Student: The target is a DUF2147 domain-containing protein from an unclassified Helicobacter, possibly just one domain of it.

Target sequence: MKIIIYLIIFAMQLFADTKINENDINGIWEIPEEIEGFASIGEIFTQDKIAHAYAFAYAKKAGDKLVPRILDDENKNANNLKGKIFLSNLEFNGKKWVNGRIYNPNNGGVYYAEAHLSQDKNTLFIKTSIDSFGIIGITLKWYRIQDTKYTPLNHDEVIMIDELKENK

The starting design is a 71-residue minibinder: QRFFFFSPPLDADAELAIEAVRAALEAVEDDDGLDPGVKAAALDFLRKLLSEILAFRAKNRERRRRFRARQ

Computed backbone of the complex, before any changes:
Amino acid sequence: MKIIIYLIIFAMQLFADTKINENDINGIWEIPEEIEGFASIGEIFTQDKIAHAYAFAYAKKAGDKLVPRILDDENKNANNLKGKIFLSNLEFNGKKWVNGRIYNPNNGGVYYAEAHLSQDKNTLFIKTSIDSFGIIGITLKWYRIQDTKYTPLNHDEVIMIDELKENK
Amino acid sequence: QRFFFFSPPLDADAELAIEAVRAALEAVEDDDGLDPGVKAAALDFLRKLLSEILAFRAKNRERRRRFRARQ
Repeated sequence: MKIIIYLIIFAMQLFADTKINENDINGIWEIPEEIEGFASIGEIFTQDKIAHAYAFAYAKKAGDKLVPRILDDENKNANNLKGKIFLSNLEFNGKKWVNGRIYNPNNGGVYYAEAHLSQDKNTLFIKTSIDSFGIIGITLKWYRIQDTKYTPLNHDEVIMIDELKENK
Repeated sequence: QRFFFFSPPLDADAELAIEAVRAALEAVEDDDGLDPGVKAAALDFLRKLLSEILAFRAKNRERRRRFRARQ
């Protein structure tokens, strides 16, 4: 009887929920592209309790690996977001990141954004919406990159995209 | 050829959302069997939602004009 009780207690400890903290969103993220087999590489960082995201690289999928790809000047549309914050105003409320705004470069639109992490903290779910209630929209999935081959930009080189500077 | 991070949310669906919310407003307004407090709360929410979708559409038209002017 006592051995079975200890096994149950041990199993319960293995399945305990992991606490999500304010800085857990920070890091390097794979941002899947509309074109299958490609991804942008971005960084989320926090300043003054506000989380921000910008892109700094691209990658192509080769089997299970992401192979870095350097954009040249001939890909000017893809370069429009390099080093520019396109997701901002994310405020941690003890559980998730709320009140965010996200710029979509495909149509120039700005949307509401709310984000939460998976329990293992390696998937970020970003609910984008037309409305502040999160009803009319889509949810994006970003995947954490733990590989050290990506070097993010210095944050003093990163600027807010103009569309996110508007009072709205 | 586009190398952008994500599909745009739902510009075409904004018009569908306006239609759906207006239909929901009419259905709630016409339902005399609803508890008055529930009815009032539903109408208030639906009116706020519609207002936000209409504001998005208006603002998005302005953003698209500036976006195209920069191309």

How does it sit?

Tutor: Its N-terminal loop lays F3 through F6 against target residues including Y58, F86, I102 and L140. Helix 1 touches the target's I136, while helix 2 runs along the target's I130 to I135 loop and forms salt bridges with its E163 and E166. Every structure here, and every gain, loss or tie, is a computational estimate rather than a measurement. Each round mutates the template, meaning the best binder so far.

Student: Binder F67 rests on the target's G108. Does F67→W damage binding?

Tutor: It doesn't; predicted binding is stable. The larger ring adds the target's N106 and N107 and hydrogen-bonds to its P105 backbone, with no evident benefit. The template stays.

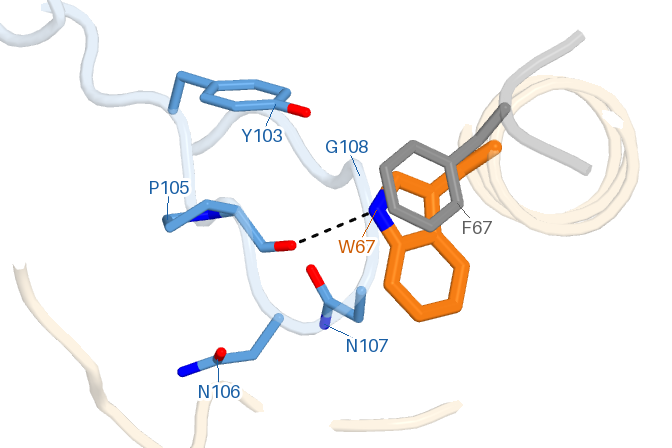
F67→W near target P105, N106, N107 and G108, with the old side chain gray, the new one orange and target residues blue. Throughout, dashed lines are the polar contacts of just the one model drawn; the text follows the consensus of the predictions, so the two can differ.

Student: Next are F6→L, F45→M, E52→K and R70→H. On the target, F6 touches I102, N104 and L140, F45 touches F133 and I135, E52 hydrogen-bonds to S132, and R70 pairs with E163. Would these be worth keeping?

Tutor: No, predicted binding declines sharply, and no reliable pose emerges. Disturbing aromatic and polar anchors together may be too much, but no single mutation can be blamed.

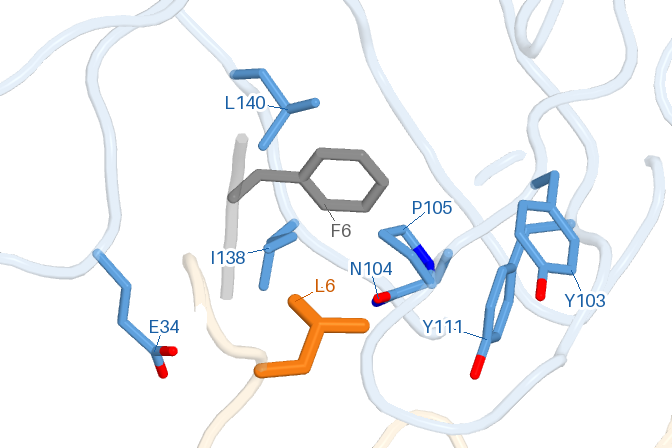
F6→L, overlaid on the earlier pose, near target N104, Y111, I138 and L140.

Student: Suppose we swap in F3→Y, S7→K, I53→V and F67→W. F3 contacts the target's I35, F38 and Y58, S7 grazes its E34, I53 meets its I130, and F67 its G108. Does the binder hold differently?

Tutor: Yes, it is predicted to hold better, and this becomes the template. Y3 lies against the target's Y58, L71, E74 and N80, a partly polar patch that may suit a hydroxyl. K7 stays peripheral, V53 keeps its partner, and W67 hydrogen-bonds to the target's N79 and P105. Tryptophan alone was neutral, so the gain probably needs at least one of the others.

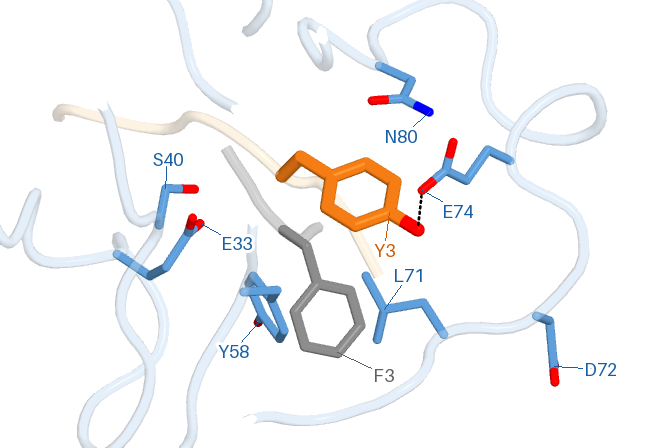
F3→Y near target Y58, L71, E74 and N80, with the old binder overlaid on the new pose.

Student: Does binding survive F4→P, P9→K, F45→A and K48→R intact? F4 touches the target's L81 and S40, P9 its Y111, and both F45 and K48 its F133.

Tutor: No, it weakens in the model. P4 keeps a backbone bond to the target's S40 and R48 still meets its F133, but K9 leaves its Y111 and A45 touches nothing consistently. Lost hydrophobic packing is a plausible cause.

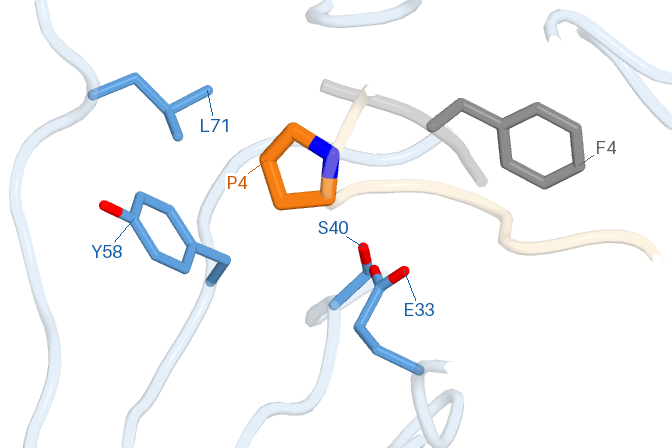
F4→P near target E33, S40, Y58 and L71, with the old binder overlaid on the new pose.

Student: Consider Y3→F, F5→M, K7→R and E52→H. Y3 sits by the target's Y58 and N80, F5 by its E33 and N106, K7 loosely by its E34, and E52 bonds to its S132. Is this a worse binder than the template?

Tutor: Yes, far worse by prediction. F3 moves toward the target's A55 and L81, M5 meets its E34, and R7 makes little contact. H52 keeps a bond to the target's S132 but loses the one to its backbone. That loss or the rearranged loop could be responsible.

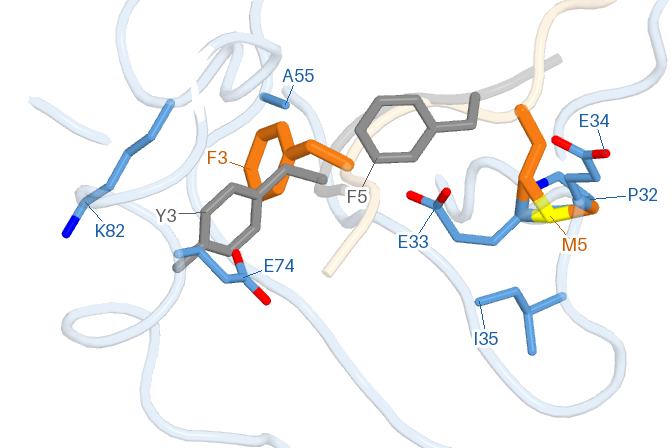
Y3→F and F5→M near target E33, E34, A55 and K82.

Student: L10 packs against the target's I136. Should L10→N be considered a gain-of-binding mutation?

Tutor: Yes, it gains predicted binding and becomes the template. N10 has no lasting target contact, so its own contacts don't explain this. The pose shifts, bringing binder F4 onto the target's E33 and N77; perhaps asparagine lets the loop settle differently.

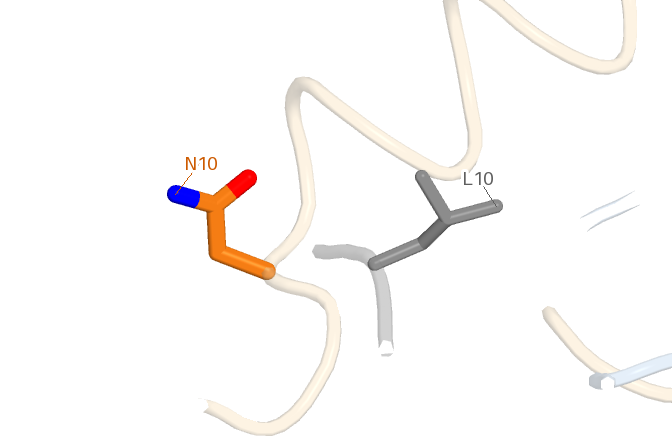
L10→N, with the old binder overlaid on the new pose and no target residue close enough to draw.

Student: Assess whether K48→R, R63→L and R66→L damage binding. K48 touches the target's F133, R63 bonds to its N107 backbone, and R66 currently has no stable partner.

Tutor: They don't; computed binding holds steady, and the template stays. R48 keeps its contact, L63 lies on the target's G108 and G109 without the hydrogen bond, and L66 remains free. Neither original arginine seems essential in this pose.

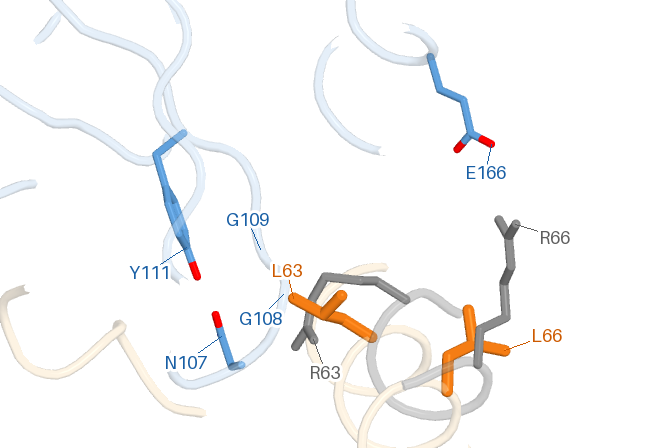
R63→L and R66→L near target N107, G108, G109 and E166.

Student: Would F5→G, N60→Q and R63→N be worth adopting? F5 packs against the target's I31, L81 and F86, N60 has no regular contact, and R63 bonds to the target's N107 backbone.

Tutor: Yes, predicted binding improves, giving a new template. G5 and N63 only brush the target, while the longer Q60 takes over the bond to its N107. The pose shifts, and binder F4 now occupies the target's pocket of I31, F86, I102, P105, L140 and W142, with backbone bonds to its E33 and S40. Glycine may supply the room and flexibility, though no variant isolates it.

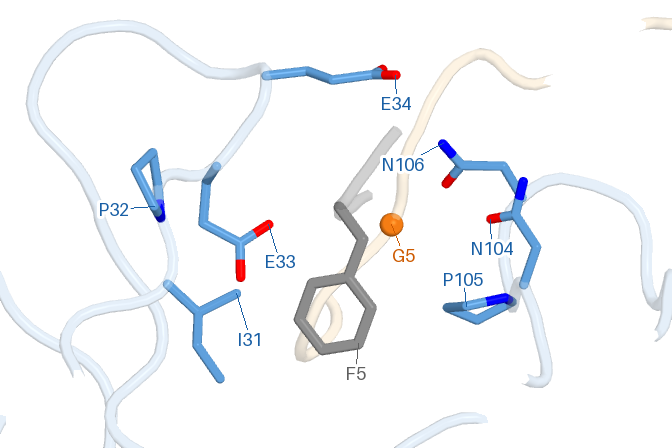
F5→G near target I31, E33, E34, N104, P105 and N106.

Student: With F4→N, P9→L, K59→E and Q60→Y, does the grip change? F4 fills that pocket, P9 packs on the target's Y111 and I136, K59 pairs with its E166, and Q60 bonds to its N107.

Tutor: Yes, it loosens in the prediction. N4 keeps the backbone bonds but covers less of the pocket, which probably suits a hydrophobic ring better. L9 loses those packing contacts, E59 pairs with the target's R101 instead, and Y60 packs without the hydrogen bond.

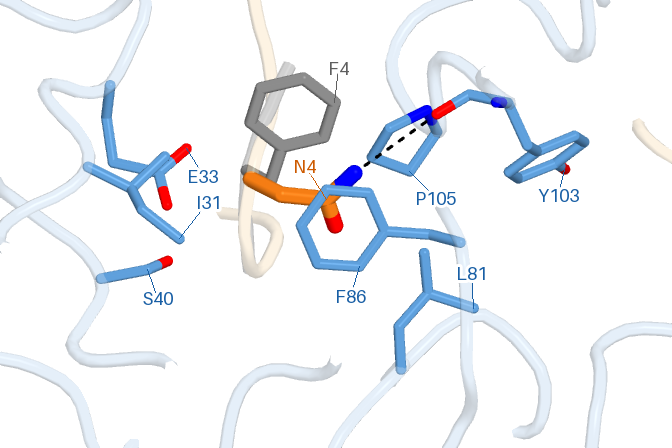
F4→N near target I31, E33, S40, F86, Y103 and P105.

Student: Does binding come through F4→P, P9→K and A12→F intact? F4 is in the pocket, P9 is on the target's Y111, and A12 has no steady partner.

Tutor: No, it is expected to weaken. F12 reaches the target's I136, but P4 and K9 hardly engage, and in the shifted pose binder F6 loses its backbone bonds to the target's N104 and N106. The loop seems to have lost its anchors.

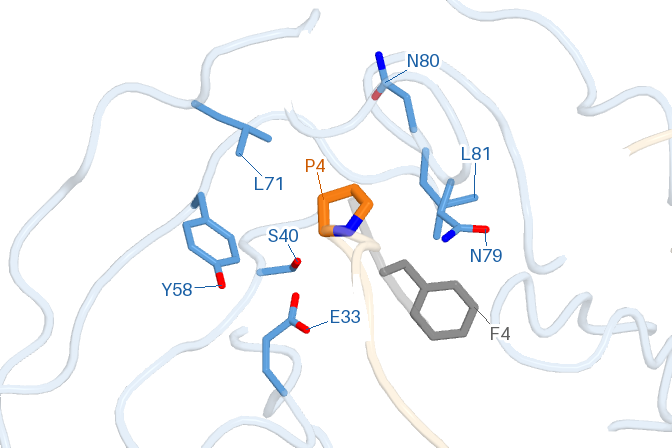
F4→P near target E33, S40, Y58, L71 and L81, with the old binder overlaid on the new pose.

Student: P8 grazes the target's N104, N107 and Y111, A14 grazes its I130, and A12 is free. Is the binder worse after P8→D, A12→F and A14→L?

Tutor: Yes, it is modelled to bind worse. None of the new side chains gains a firm contact, and binder F4 loses the target's I31 and W142. Proline's rigidity may have helped position the loop.

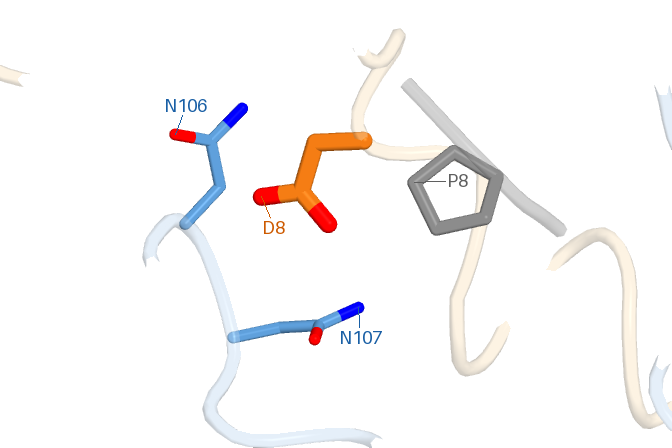
P8→D near target N106 and N107, with the old binder overlaid on the new pose.

Student: Do R2→Y, R64→D, R70→E and Q71→R count as a gain? R2, R64 and Q71 only skim the target, while R70 bonds to its Y103 and pairs with its E163.

Tutor: No, they lose predicted binding. Y2 finds the target's I35 and F38, but the other three have no consistent contact. Placing an acid where arginine paired with a target glutamate is one likely cost.

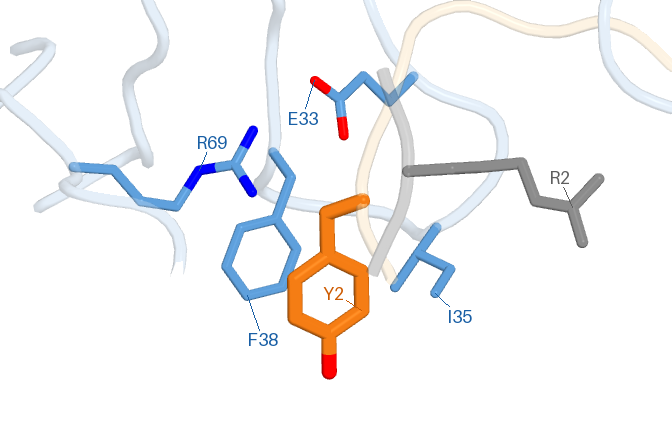
R2→Y near target I35, F38 and R69, with the old binder overlaid on the new pose.

Student: Do P8→V, A55→T, F56→M and Q60→R harm binding? P8 is peripheral, A55 is free, F56 packs on the target's Y111 and I130, and Q60 bonds to its N107.

Tutor: They do; predicted binding suffers badly. V8 meets the target's N104, T55 stays free, M56 moves to the target's Y112, and R60 packs without the bond. The pose shifts and binder F4 loses pocket contacts, suggesting that both loop and helix are unseated.

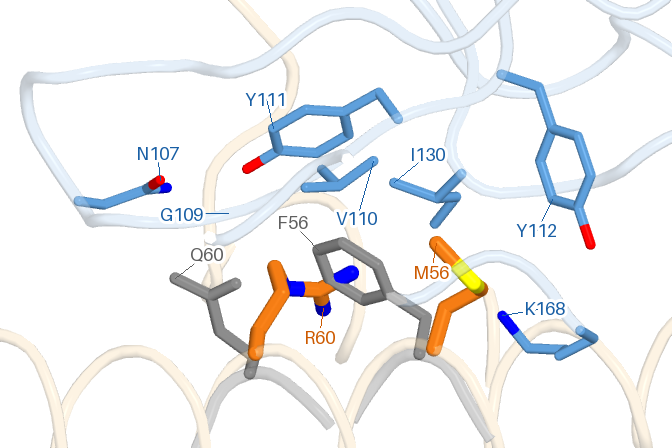
Q60→R and F56→M near target N107, G109, Y111, Y112 and I130.

Student: Would Y3→F, F4→H, N63→Q and R64→A be worth keeping? Y3 touches the target's N80, F4 fills the pocket, and the other two make only glancing contact.

Tutor: No, computed binding falls steeply. F3 spreads over the target's Y58, L71 and L81, but H4 retains only a backbone bond to its E33. Q63 and A64 remain marginal. Losing the pocket to a smaller, more polar ring probably contributes.

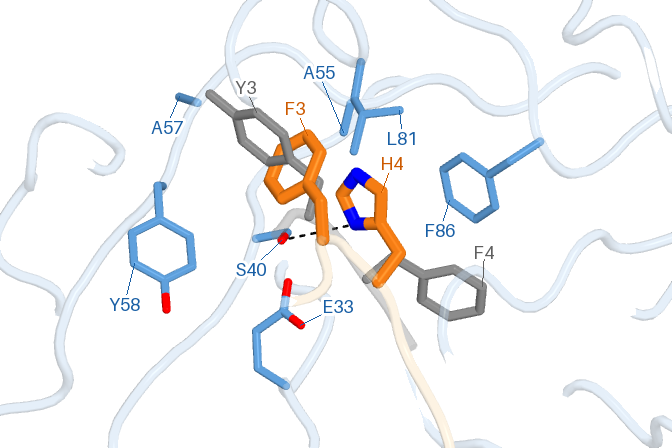
Y3→F and F4→H near target E33, S40, Y58, L81 and F86.

Student: If we swap in Y3→F, P8→R, F56→Y and Q71→E, is the hold any different? Y3 meets the target's N80 and F56 its Y111 and I130, while P8 and Q71 are peripheral.

Tutor: Yes, the predicted hold is much weaker. Y56 keeps its packing and adds a hydrogen bond to the target's Y111, and F3 moves to its Y58. R8 and E71 offer little. Binder F4 loses the target's L140 and W142, so the loop mutations may be responsible.

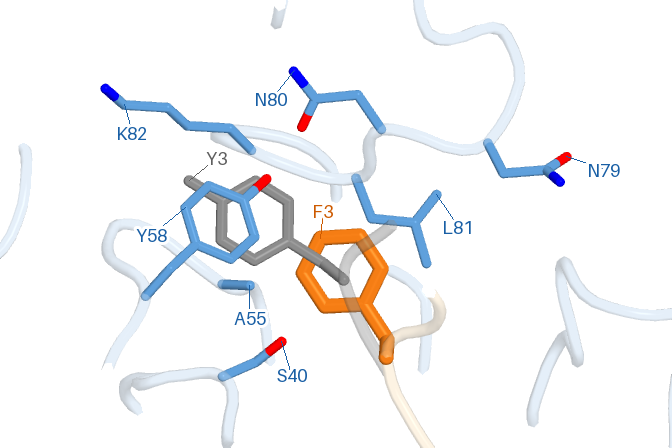
Y3→F near target Y58, N79, N80 and L81.

Student: Does binding survive F4→Y, K7→L and R70→I? F4 is in the pocket, K7's backbone bonds to the target's E34, and R70 holds its Y103 and E163.

Tutor: No, it weakens in the model. The pose shifts, with Y4 out by the target's L71 and N80, L7 on its P32 and E33, and I70 unengaged. The hydrophobic pocket may not accommodate a hydroxyl, though the lost salt bridge could also matter.

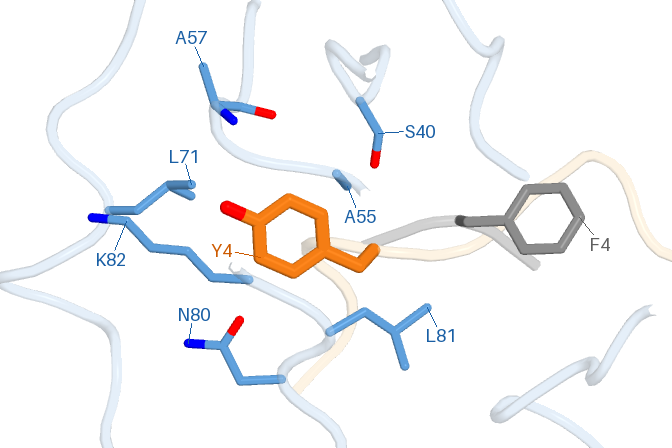
F4→Y near target S40, A55, L71, N80 and L81.

Student: Which design is best overall?

Tutor: The template from round eight, predicted to bind far better than the start. It carries F3→Y, F5→G, S7→K, L10→N, I53→V, N60→Q, R63→N and F67→W.

Its sequence is: QRYFGFKPPNDADAELAIEAVRAALEAVEDDDGLDPGVKAAALDFLRKLLSEVLAFRAKQRENRRRWRARQ

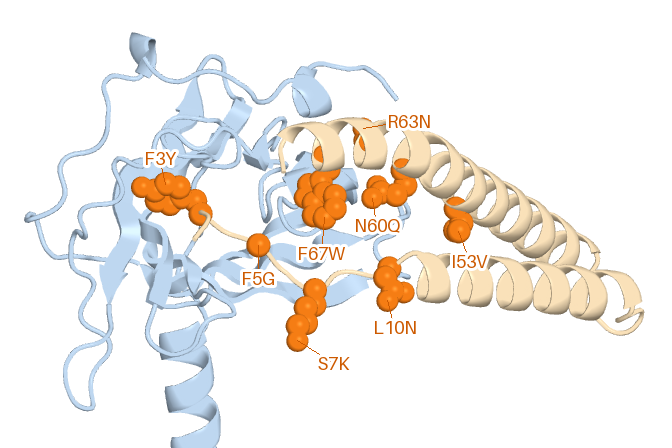
The final complex, with the target pale blue, the binder pale orange and side chains that differ from the start as orange spheres.

Student: So what does this target want from a binder?

Tutor: The predictions favor a well-seated loop, with phenylalanine at binder position 4 in the hydrophobic pocket, F6 against the target's I102 and L140, and P9 on its Y111. Backbone hydrogen bonds secure that loop, alongside a small residue at 5 and asparagine at 10.

On helix 2, they favor hydrophobic side chains at 45, 49, 53 and 56 against the target's Y111, I130, F133 and I135. Binder E52 and Q60 supply hydrogen bonds, and basic residues at 59, 66 and 70 face the target's acidic E163 and E166.

They disfavor replacing Y3, F4, either loop proline or R70, although those mutations always came with others, so individual blame is uncertain. Extra contacts alone are no guide: the best predicted design keeps its anchors seated even while giving up some bulky side chains.